Designing a nanobody against a dirigent protein from poplar

The target is a dirigent protein from poplar (Populus), one of a plant family known for steering the coupling of phenol radicals, and the sequence used here may be only one domain of it. The binder is a nanobody, a single antibody domain that reaches its target mainly through three loops, CDR1, CDR2 and CDR3. Residues in both chains are numbered simply by their order in the sequences below.

Target sequence: MAQPLHHYVLPLLLLALSFKATSTSTHNSHGLKSLHFTLYQQEAINKTVYLIVKGVTGPDVSPSASPFGSLFVNQDLLTISPNSSSKVVGVAEGVAITSSLDGLTNIVMEKITLELKHYKGSVSVLGTAHNIEVFDLPVVGGTGDFMFVQGYIKPSLVTFENPNIVYKIEFHLYWPSYVANHFSHSDRSSTLNGV

Starting nanobody: EVKLVESGGGLVQPGGSLRLSCAASGSLRSFLAVGWYRQTPGKQRDLVADINSFDVISYGDSVKGRFTISRDNTKNTVYLQMNSLKPEDTAVYYCYGAKQFSGPYWGQGTQVTVSS

Co-folded model of the target and the binder:
């Protein structure tokens, strides 16, 4: 076992990353539960994402994928790897509307239903996506095992070849300390933190 | 590395026609939108026409009904058919391509001159 590449990554890979989407659940100094994992969103133009309302044109509209006022709706599968035939563990259902006159920013609302080994429920996001710059989408809540969840997701592009688009979705999820403390007396909080 | 190369510009009489071409070095299917802007000296670039990944086409108001954008994904080429040309269409015409999570890409431009 004397390979240099092996030594660089072994401690972390052996500890946590052999599972699909499973990351280490951590507990910081303030009692906060956190969950971090990555999934892949499989999107197909005119199959799982549709342009519903054509945006406006005019002298102040810059070149972009979507003019101001464009409305999109999607229902995309989430997989454990970039390969579209890998295991499906969720569905993202959402809308986006191009909300800037330059066409570069969109308001996004999305419900992400998840069936992970220890977590079942949904995570909802509402925020701004940027066509050029890196962005985060804040988590505004969840259901089921994600009740009271906060945090953000970080989307990035893996591949874009019309009609197929693959996004990498990093989930950075946190629960307020009152969730852990509130359920400590009943010992009935297993659905919220997977214990 | 994205490269866009325009061709087909030149001198034309009012009422005449030209066809511009823009060859992409890679797949047109990798762009969110492709199209044409034009610029006269001292002014900002103005939209002429574009076509997005959903095949939705937009035209600038001053060219609507006279210009037609199209693309050929097998040749990785975008076209602009310009009919009923007017002196005010005189400009440098730029091909562009927009990609997700990267900036717009521009060609070097081709001059179109409509002189009476």
């Amino acid at each position: 076992m004397a390979q240099p590449l092996h030594h660089y990554v072994l401690p972390l890979l052996l500890l946590a990353l052999s599972f699909k989407a499973t990351s280490t659940s951590t507990h910081n100094s303030h009692g906060l539960k956190s969950l971090h994992f990555t999934l892949y969103q499989q999107e197909a133009i005119n199959k799982t994402v549709y342009l519903i309302v054509k945006g406006v044109t005019g002298p102040d509209v810059s070149p972009s994928a979507s003019p101001f006022g464009s409305l999109f709706v999607n229902q995309d599968l989430l997989t454990i790897s970039p390969n579209s035939s890998s295991k499906v563990v969720g569905v993202a259902e959402g809308v986006a509307i191009t909300s800037s006159l330059d066409g570069l920013t969109n308001i996004v609302m999305e419900k992400i239903t998840l069936e992970l080994k220890h977590y079942k429920g949904s995570v909802s996001v509402l925020g701004t996506a940027h066509n050029i710059e890196v962005f985060d989408l804040p988590v505004v809540g969840g259901t089921g095992d994600f009740m009271f969840v906060q945090g953000y997701i970080k989307p990035s592009l893996v591949t874009f070849e019309n009609p197929n688009i693959v996004y990498k979705i990093e989930f950075h999820l946190y629960w307020p300390s009152y969730v852990a403390n509130h359920f400590s007396h009943s010992d009935r909080s297993s659905t919220l933190n997977g214990v | 590395e994205v490269k866009l190369v325009e061709s087909g510009g030149g001198l034309v009489q009012p009422g005449g026609s030209l066809r511009l071409s823009c060859a992409a070095s890679g797949s047109l299917r990798s762009f969110l939108a492709v199209g044409w802007y034009r610029q006269t000296p001292g002014k900002q670039r103005d939209l002429v026409a574009d076509i997005n990944s959903f095949d939705v086409i937009s035209y600038g108001d001053s060219v609507k009904g006279r210009f037609t954008i199209s693309r050929d994904n097998t040749k990785n080429t975008v076209y602009l058919q310009m009919n009923s040309l007017k002196p005010e269409d005189t400009a440098v015409y730029y091909c562009y391509g927009a990609k997700q999570f990267s900036g717009p890409y521009w060609g070097q431009g081709t001059q179109v001159t409509v002189s009476s």

The site on the target mixes strands and loops. One part is largely hydrophobic, with I45, V49, Y50, L51 and F72, and K54 close by. A second is the loop around P63. The third holds N131, F135, S156, L157, F160, E161, N162 and Y167, which combines aromatic surface with polar groups and one acid. In the starting design, CDR2 covers the first part with F54 and V56, CDR1 meets E161 and N162 through S27 and R29, and CDR3 reaches P63, Y167 and the area around F135 through Y96, Q100 and F101.

Structures and rankings alike come from computation, and nothing here has been measured in a laboratory. Each mutant is compared with the working design, the best one so far, and replaces it only if it ranks better.

The first mutant is F54L, in CDR2, and it ranks far worse than the starting design, which stays the working design. F54 lies against I45, V49, Y50, L51 and F72 of the target. With leucine there, the prediction no longer settles on a trustworthy placement. Leucine is also hydrophobic, but it is smaller and has no ring, so the likely reading is that this pocket needs an aromatic side chain.

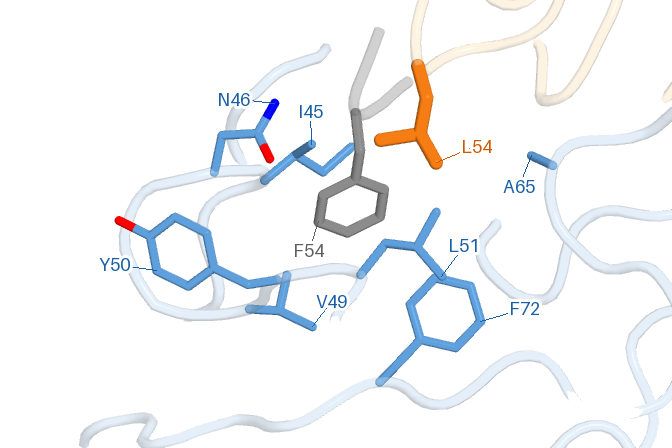
Close-up of F54L, with the old side chain in gray, the new one in orange and target residues including I45, V49, Y50, L51 and F72 in blue. These views use one predicted model apiece and draw its polar contacts as dashes; the text counts only contacts that most of the models share.

Next comes P104F, in CDR3. It too ranks far worse, and the working design is unchanged. P104 sits at the margin of the interface, with only a faint contact to the target's I132. The phenylalanine mutant has no reliable predicted placement. So slight a contact does not explain so large a drop, though the much greater size of phenylalanine may be part of it.

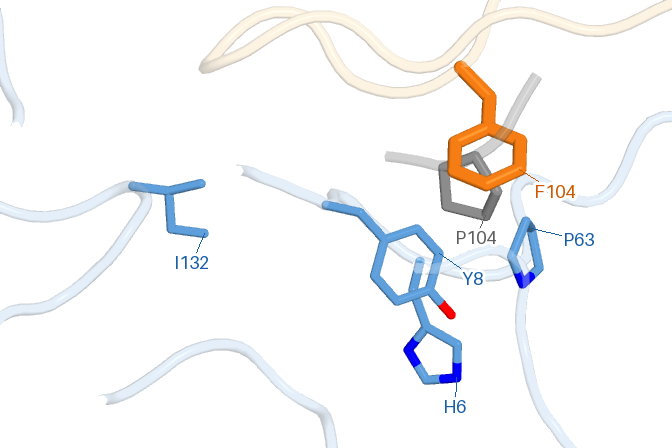
Close-up of P104F, with the target's H6, Y8, P63 and I132 drawn.

R29G, in CDR1, ranks better and becomes the working design. R29 rests on E161 and N162 of the target and also bonds to N162, backbone to backbone. Glycine gives up the side-chain contacts and keeps the backbone bond, while P104 of the binder now meets P63. An arginine beside an acid looks like a good match on charge, yet losing it does no harm in the prediction. This suggests that position 29 works mainly through its backbone.

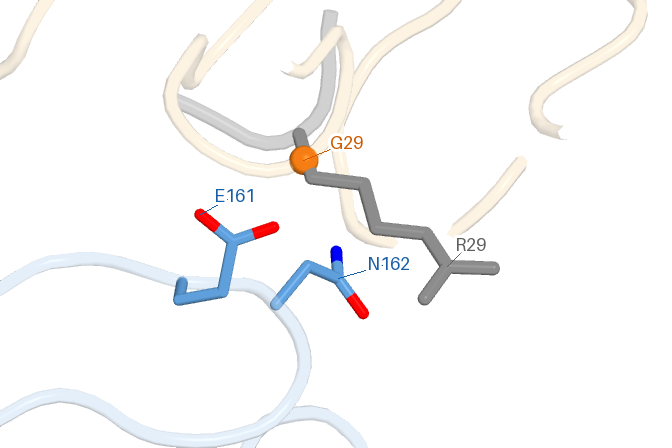
Close-up of R29G, with the target's E161 and N162 drawn.

The same position is tested again with G29Y, and this mutant ranks far worse than the working design, so glycine stays. Before the swap, G29 offers only its backbone bond to N162. With tyrosine, the predicted complex loses any dependable arrangement. A large aromatic side chain is probably too bulky here, which agrees with the gain seen when arginine was cut back to glycine.

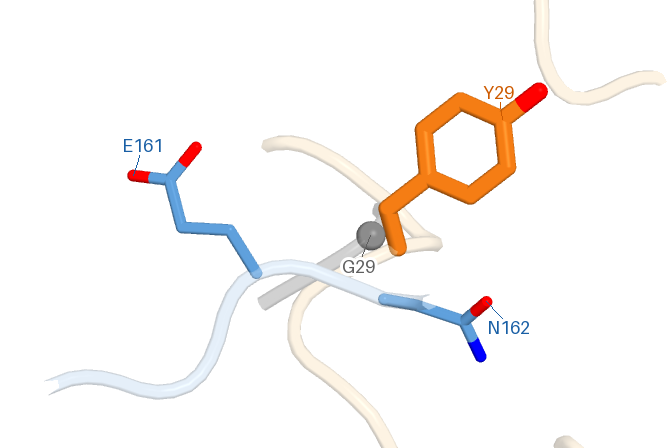
Close-up of G29Y, with the target's E161 and N162 drawn.

S27Y, also in CDR1, ranks far worse and is dropped. The side chain of S27 hydrogen-bonds to E161. Tyrosine lies against E161 instead and bonds to the backbone of N162, and A98 of the binder gains a contact with S64. In exchange, Q100 leaves F160 and P104 leaves P63. The new residue makes plenty of local contact, so the cost may lie in the CDR3 contacts that go missing, perhaps because tyrosine takes up more room than serine.

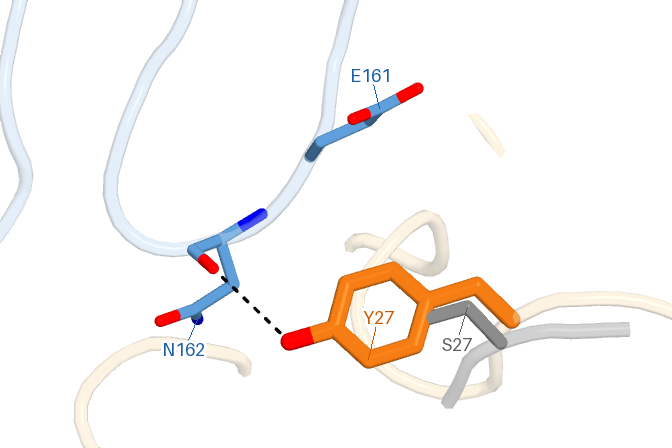
Close-up of S27Y, with the target's E161 and N162 drawn.

Back in CDR2, F54K ranks far worse, and the working design keeps its phenylalanine. F54 still covers I45, V49, Y50, L51 and F72. Lysine leaves the prediction without a credible pose. A positive charge is a poor match for such a hydrophobic surface, which is the probable reason.

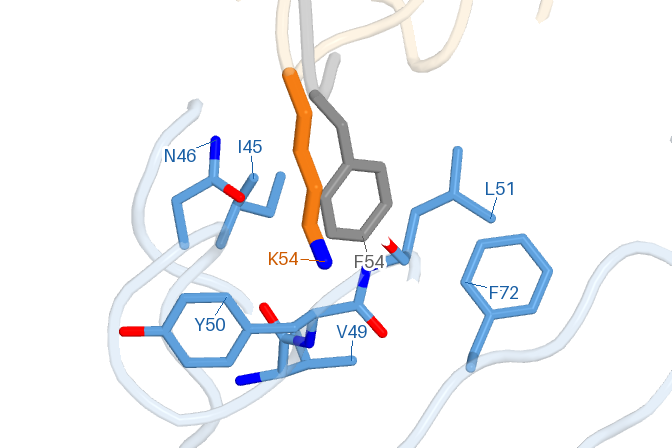
Close-up of F54K, with the variant laid onto the earlier design's pose and the target's I45, N46, V49, Y50, L51 and F72 drawn.

In CDR3, Y96W ranks far worse and is not kept. Y96 has a light contact with P63, and tryptophan has much the same. The rest of the binder moves, however: V56 loses L51, I57 loses its backbone bond to K54, and Q100 loses F160. One aromatic replaces another, so the larger size of tryptophan may be what shifts the binder.

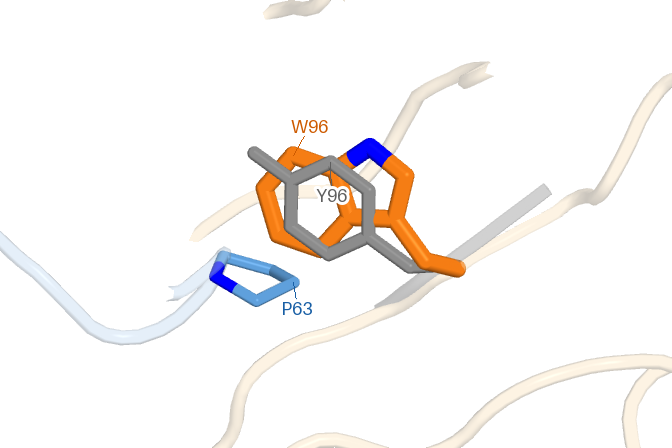
Close-up of Y96W, with the target's P63 drawn.

S30R puts an arginine in CDR1, and the mutant ranks far worse than the working design, which is retained. S30 sits near F160 and E161 with little real contact. Once arginine is there, no placement can be trusted. The opposite charge of E161 might seem to invite arginine, but it evidently does not rescue this mutant in the prediction, and the added bulk is a plausible cause.

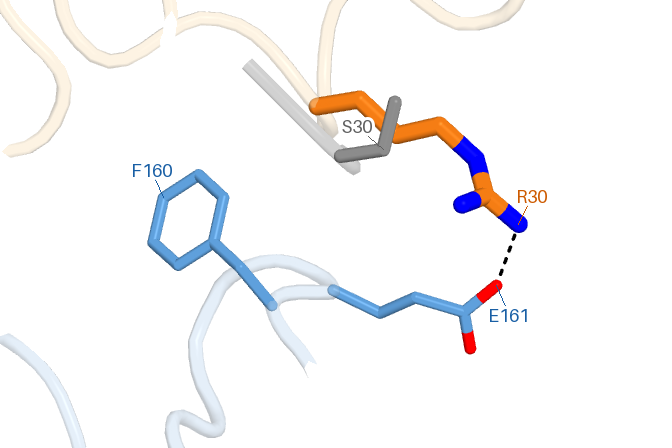
Close-up of S30R, with the target's F160 and E161 drawn.

With K99L, in CDR3, the ranking is again far worse, and lysine remains. K99 only grazes N131 of the target. The leucine mutant has no settled pose. The swap removes a positive charge and adds a hydrophobic side chain, but the contacts do not show why that should matter so much.

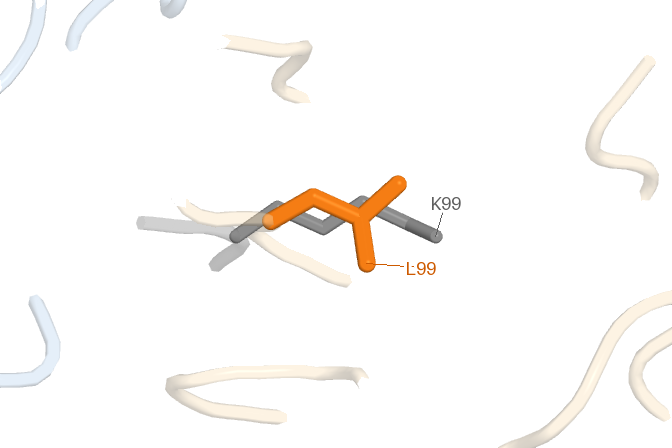
Close-up of K99L, where no target residue is close enough to be drawn.

S53A, in CDR2, ranks better than the working design and takes its place, alongside R29G. S53 bonds to N162 through its own backbone, and A53 keeps that bond. The serine's hydroxyl has no listed partner on the target, so a likely reading is that this spot does not need a polar side chain and is slightly better suited to a small nonpolar one.

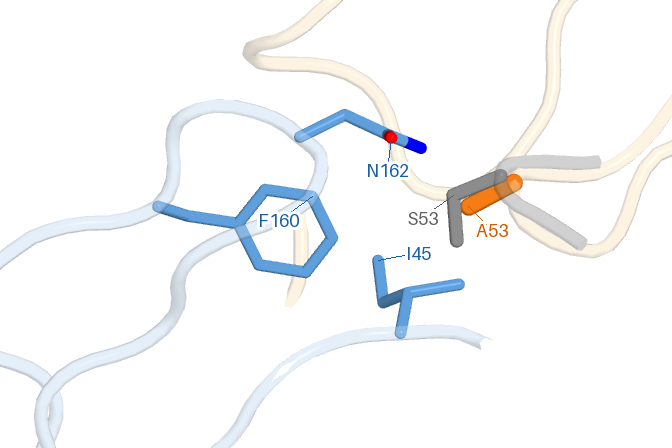
Close-up of S53A, with the target's I45, F160 and N162 drawn.

V56F, three residues further along CDR2, ranks far worse and is set aside. V56 rests on L51 and K54, and phenylalanine touches the same two residues. What changes is the position of the binder as a whole, which shifts. The extra size of the ring may force that move, so keeping a contact on paper is not the same as keeping the fit.

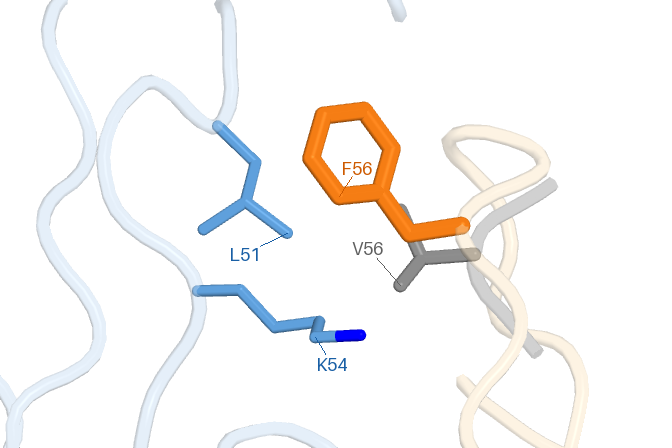
Close-up of V56F, with the target's L51 and K54 drawn.

Q100D, in CDR3, also ranks far worse, leaving glutamine in the working design. Q100 lies against F160 and Y167 and hydrogen-bonds to Y167. With aspartate, the prediction gives no convincing pose. Aspartate is shorter and negatively charged, a poor match, most likely, for a spot lined by two aromatic residues.

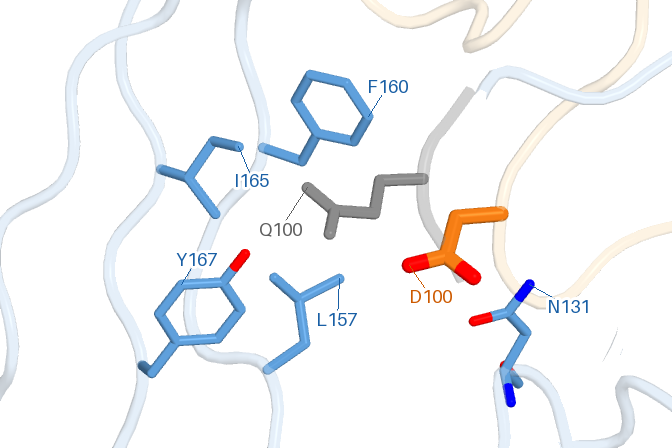
Close-up of Q100D, with the target's N131, L157, F160, I165 and Y167 drawn.

F54N returns to the hydrophobic pocket and ranks far worse, so F54 stays. The phenylalanine's neighbors are still I45, V49, Y50, L51 and F72, and asparagine leaves the complex without a believable arrangement. Asparagine is small and polar, and it probably cannot fill or match this surface.

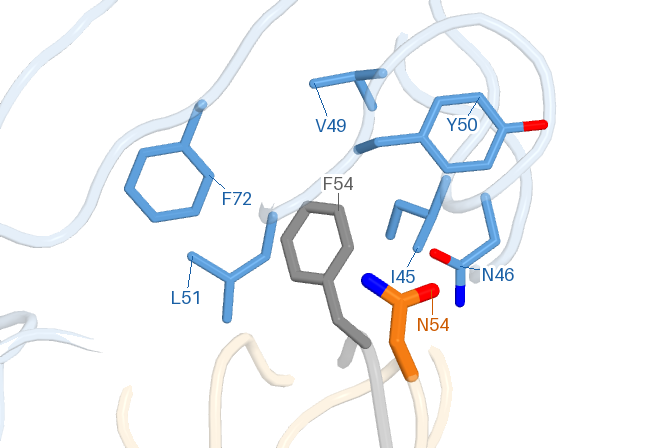
Close-up of F54N, with the variant laid onto the earlier design's pose and the target's I45, N46, V49, Y50, L51 and F72 drawn.

Y96S ranks worse, though not by the wide margin of Y96W, and the tyrosine is kept. Serine still touches P63, but Q100 and F101 both lose their contact with Y167. Serine is much smaller than tyrosine, so the ring at 96 may help hold the rest of CDR3 in place as well as meeting P63.

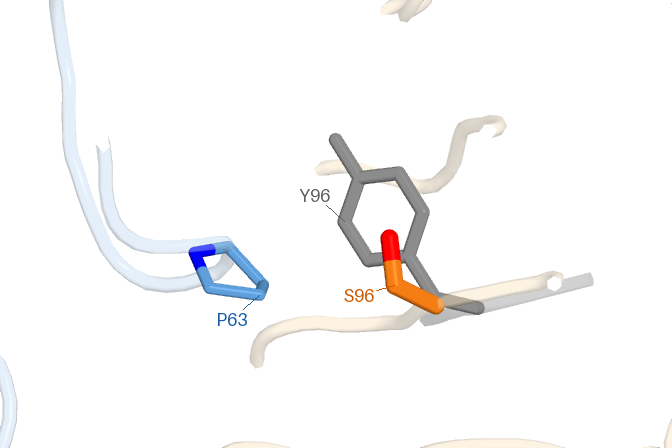
Close-up of Y96S, with the target's P63 drawn.

Q100L ranks better and joins R29G and S53A in the working design. Leucine gives up the hydrogen bond to Y167 and keeps the contacts with F160 and Y167. A hydrophobic side chain likely suits these two aromatics better than a polar one, which also fits the poor showing of aspartate here.

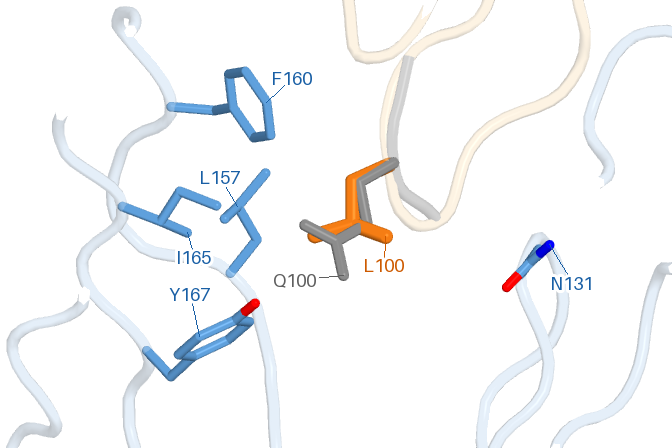
Close-up of Q100L, with the target's N131, L157, F160, I165 and Y167 drawn.

S30G, in CDR1, ranks worse than the working design, and serine stays. Its own slight contacts with F160 and E161 are the same with glycine. The changes are in CDR3, where L100 trades F160 for L157 and F101 loses N131. Serine's small polar side chain may matter indirectly, but the contacts leave the reason open.

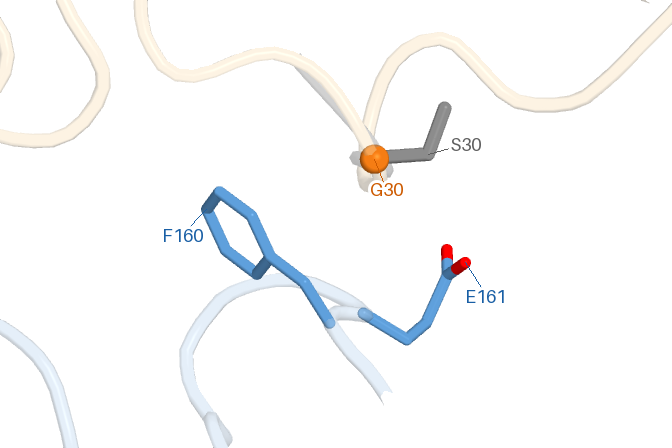
Close-up of S30G, with the target's F160 and E161 drawn.

The best design overall is therefore the starting nanobody with R29G+S53A+Q100L, and it ranks far better than the start.

Final nanobody: EVKLVESGGGLVQPGGSLRLSCAASGSLGSFLAVGWYRQTPGKQRDLVADINAFDVISYGDSVKGRFTISRDNTKNTVYLQMNSLKPEDTAVYYCYGAKLFSGPYWGQGTQVTVSS

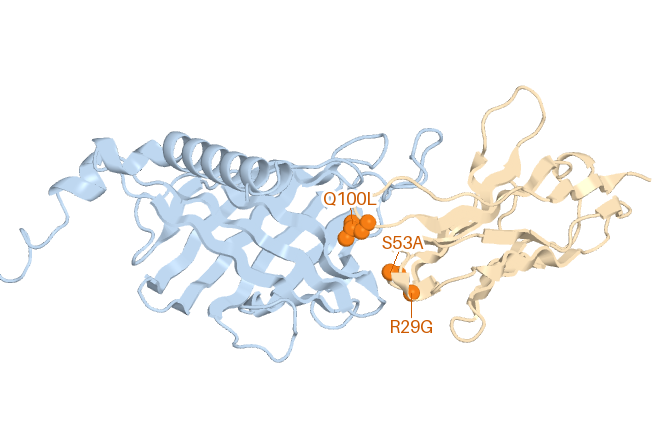
The whole final complex, with the target in pale blue, the binder in pale orange and the side chains that differ from the start as orange spheres.

What does this target want from a binder, as far as these predictions go? Above all, they favor a phenylalanine at 54, set against I45, V49, Y50, L51 and F72. Leucine, lysine and asparagine all fail there by a wide margin, so both the ring and its hydrophobic character appear to count. Beside it, valine at 56 suits L51 and K54, and the larger phenylalanine does not.

Around E161 and N162, the predictions favor small residues. Glycine at 29 and alanine at 53 leave the backbone bonds to N162 in place, and serine at 27 keeps its side-chain bond to E161. Serine also does best at 30, where both arginine and glycine lose ground. A bulky side chain is the thing to avoid in this stretch, and the acid at E161 is not reason enough to add an arginine.

In CDR3, leucine at 100 is favored against F160 and Y167, ahead of glutamine and well ahead of aspartate. Tyrosine at 96 is preferred to both tryptophan and serine beside P63. F101 reaches N131, F135, S156, L157 and Y167 in the final design, but it was never varied, so its importance is only inferred. P104 and K99 are best left alone, since the one swap tried at each ranks far worse, for reasons the contacts do not make clear.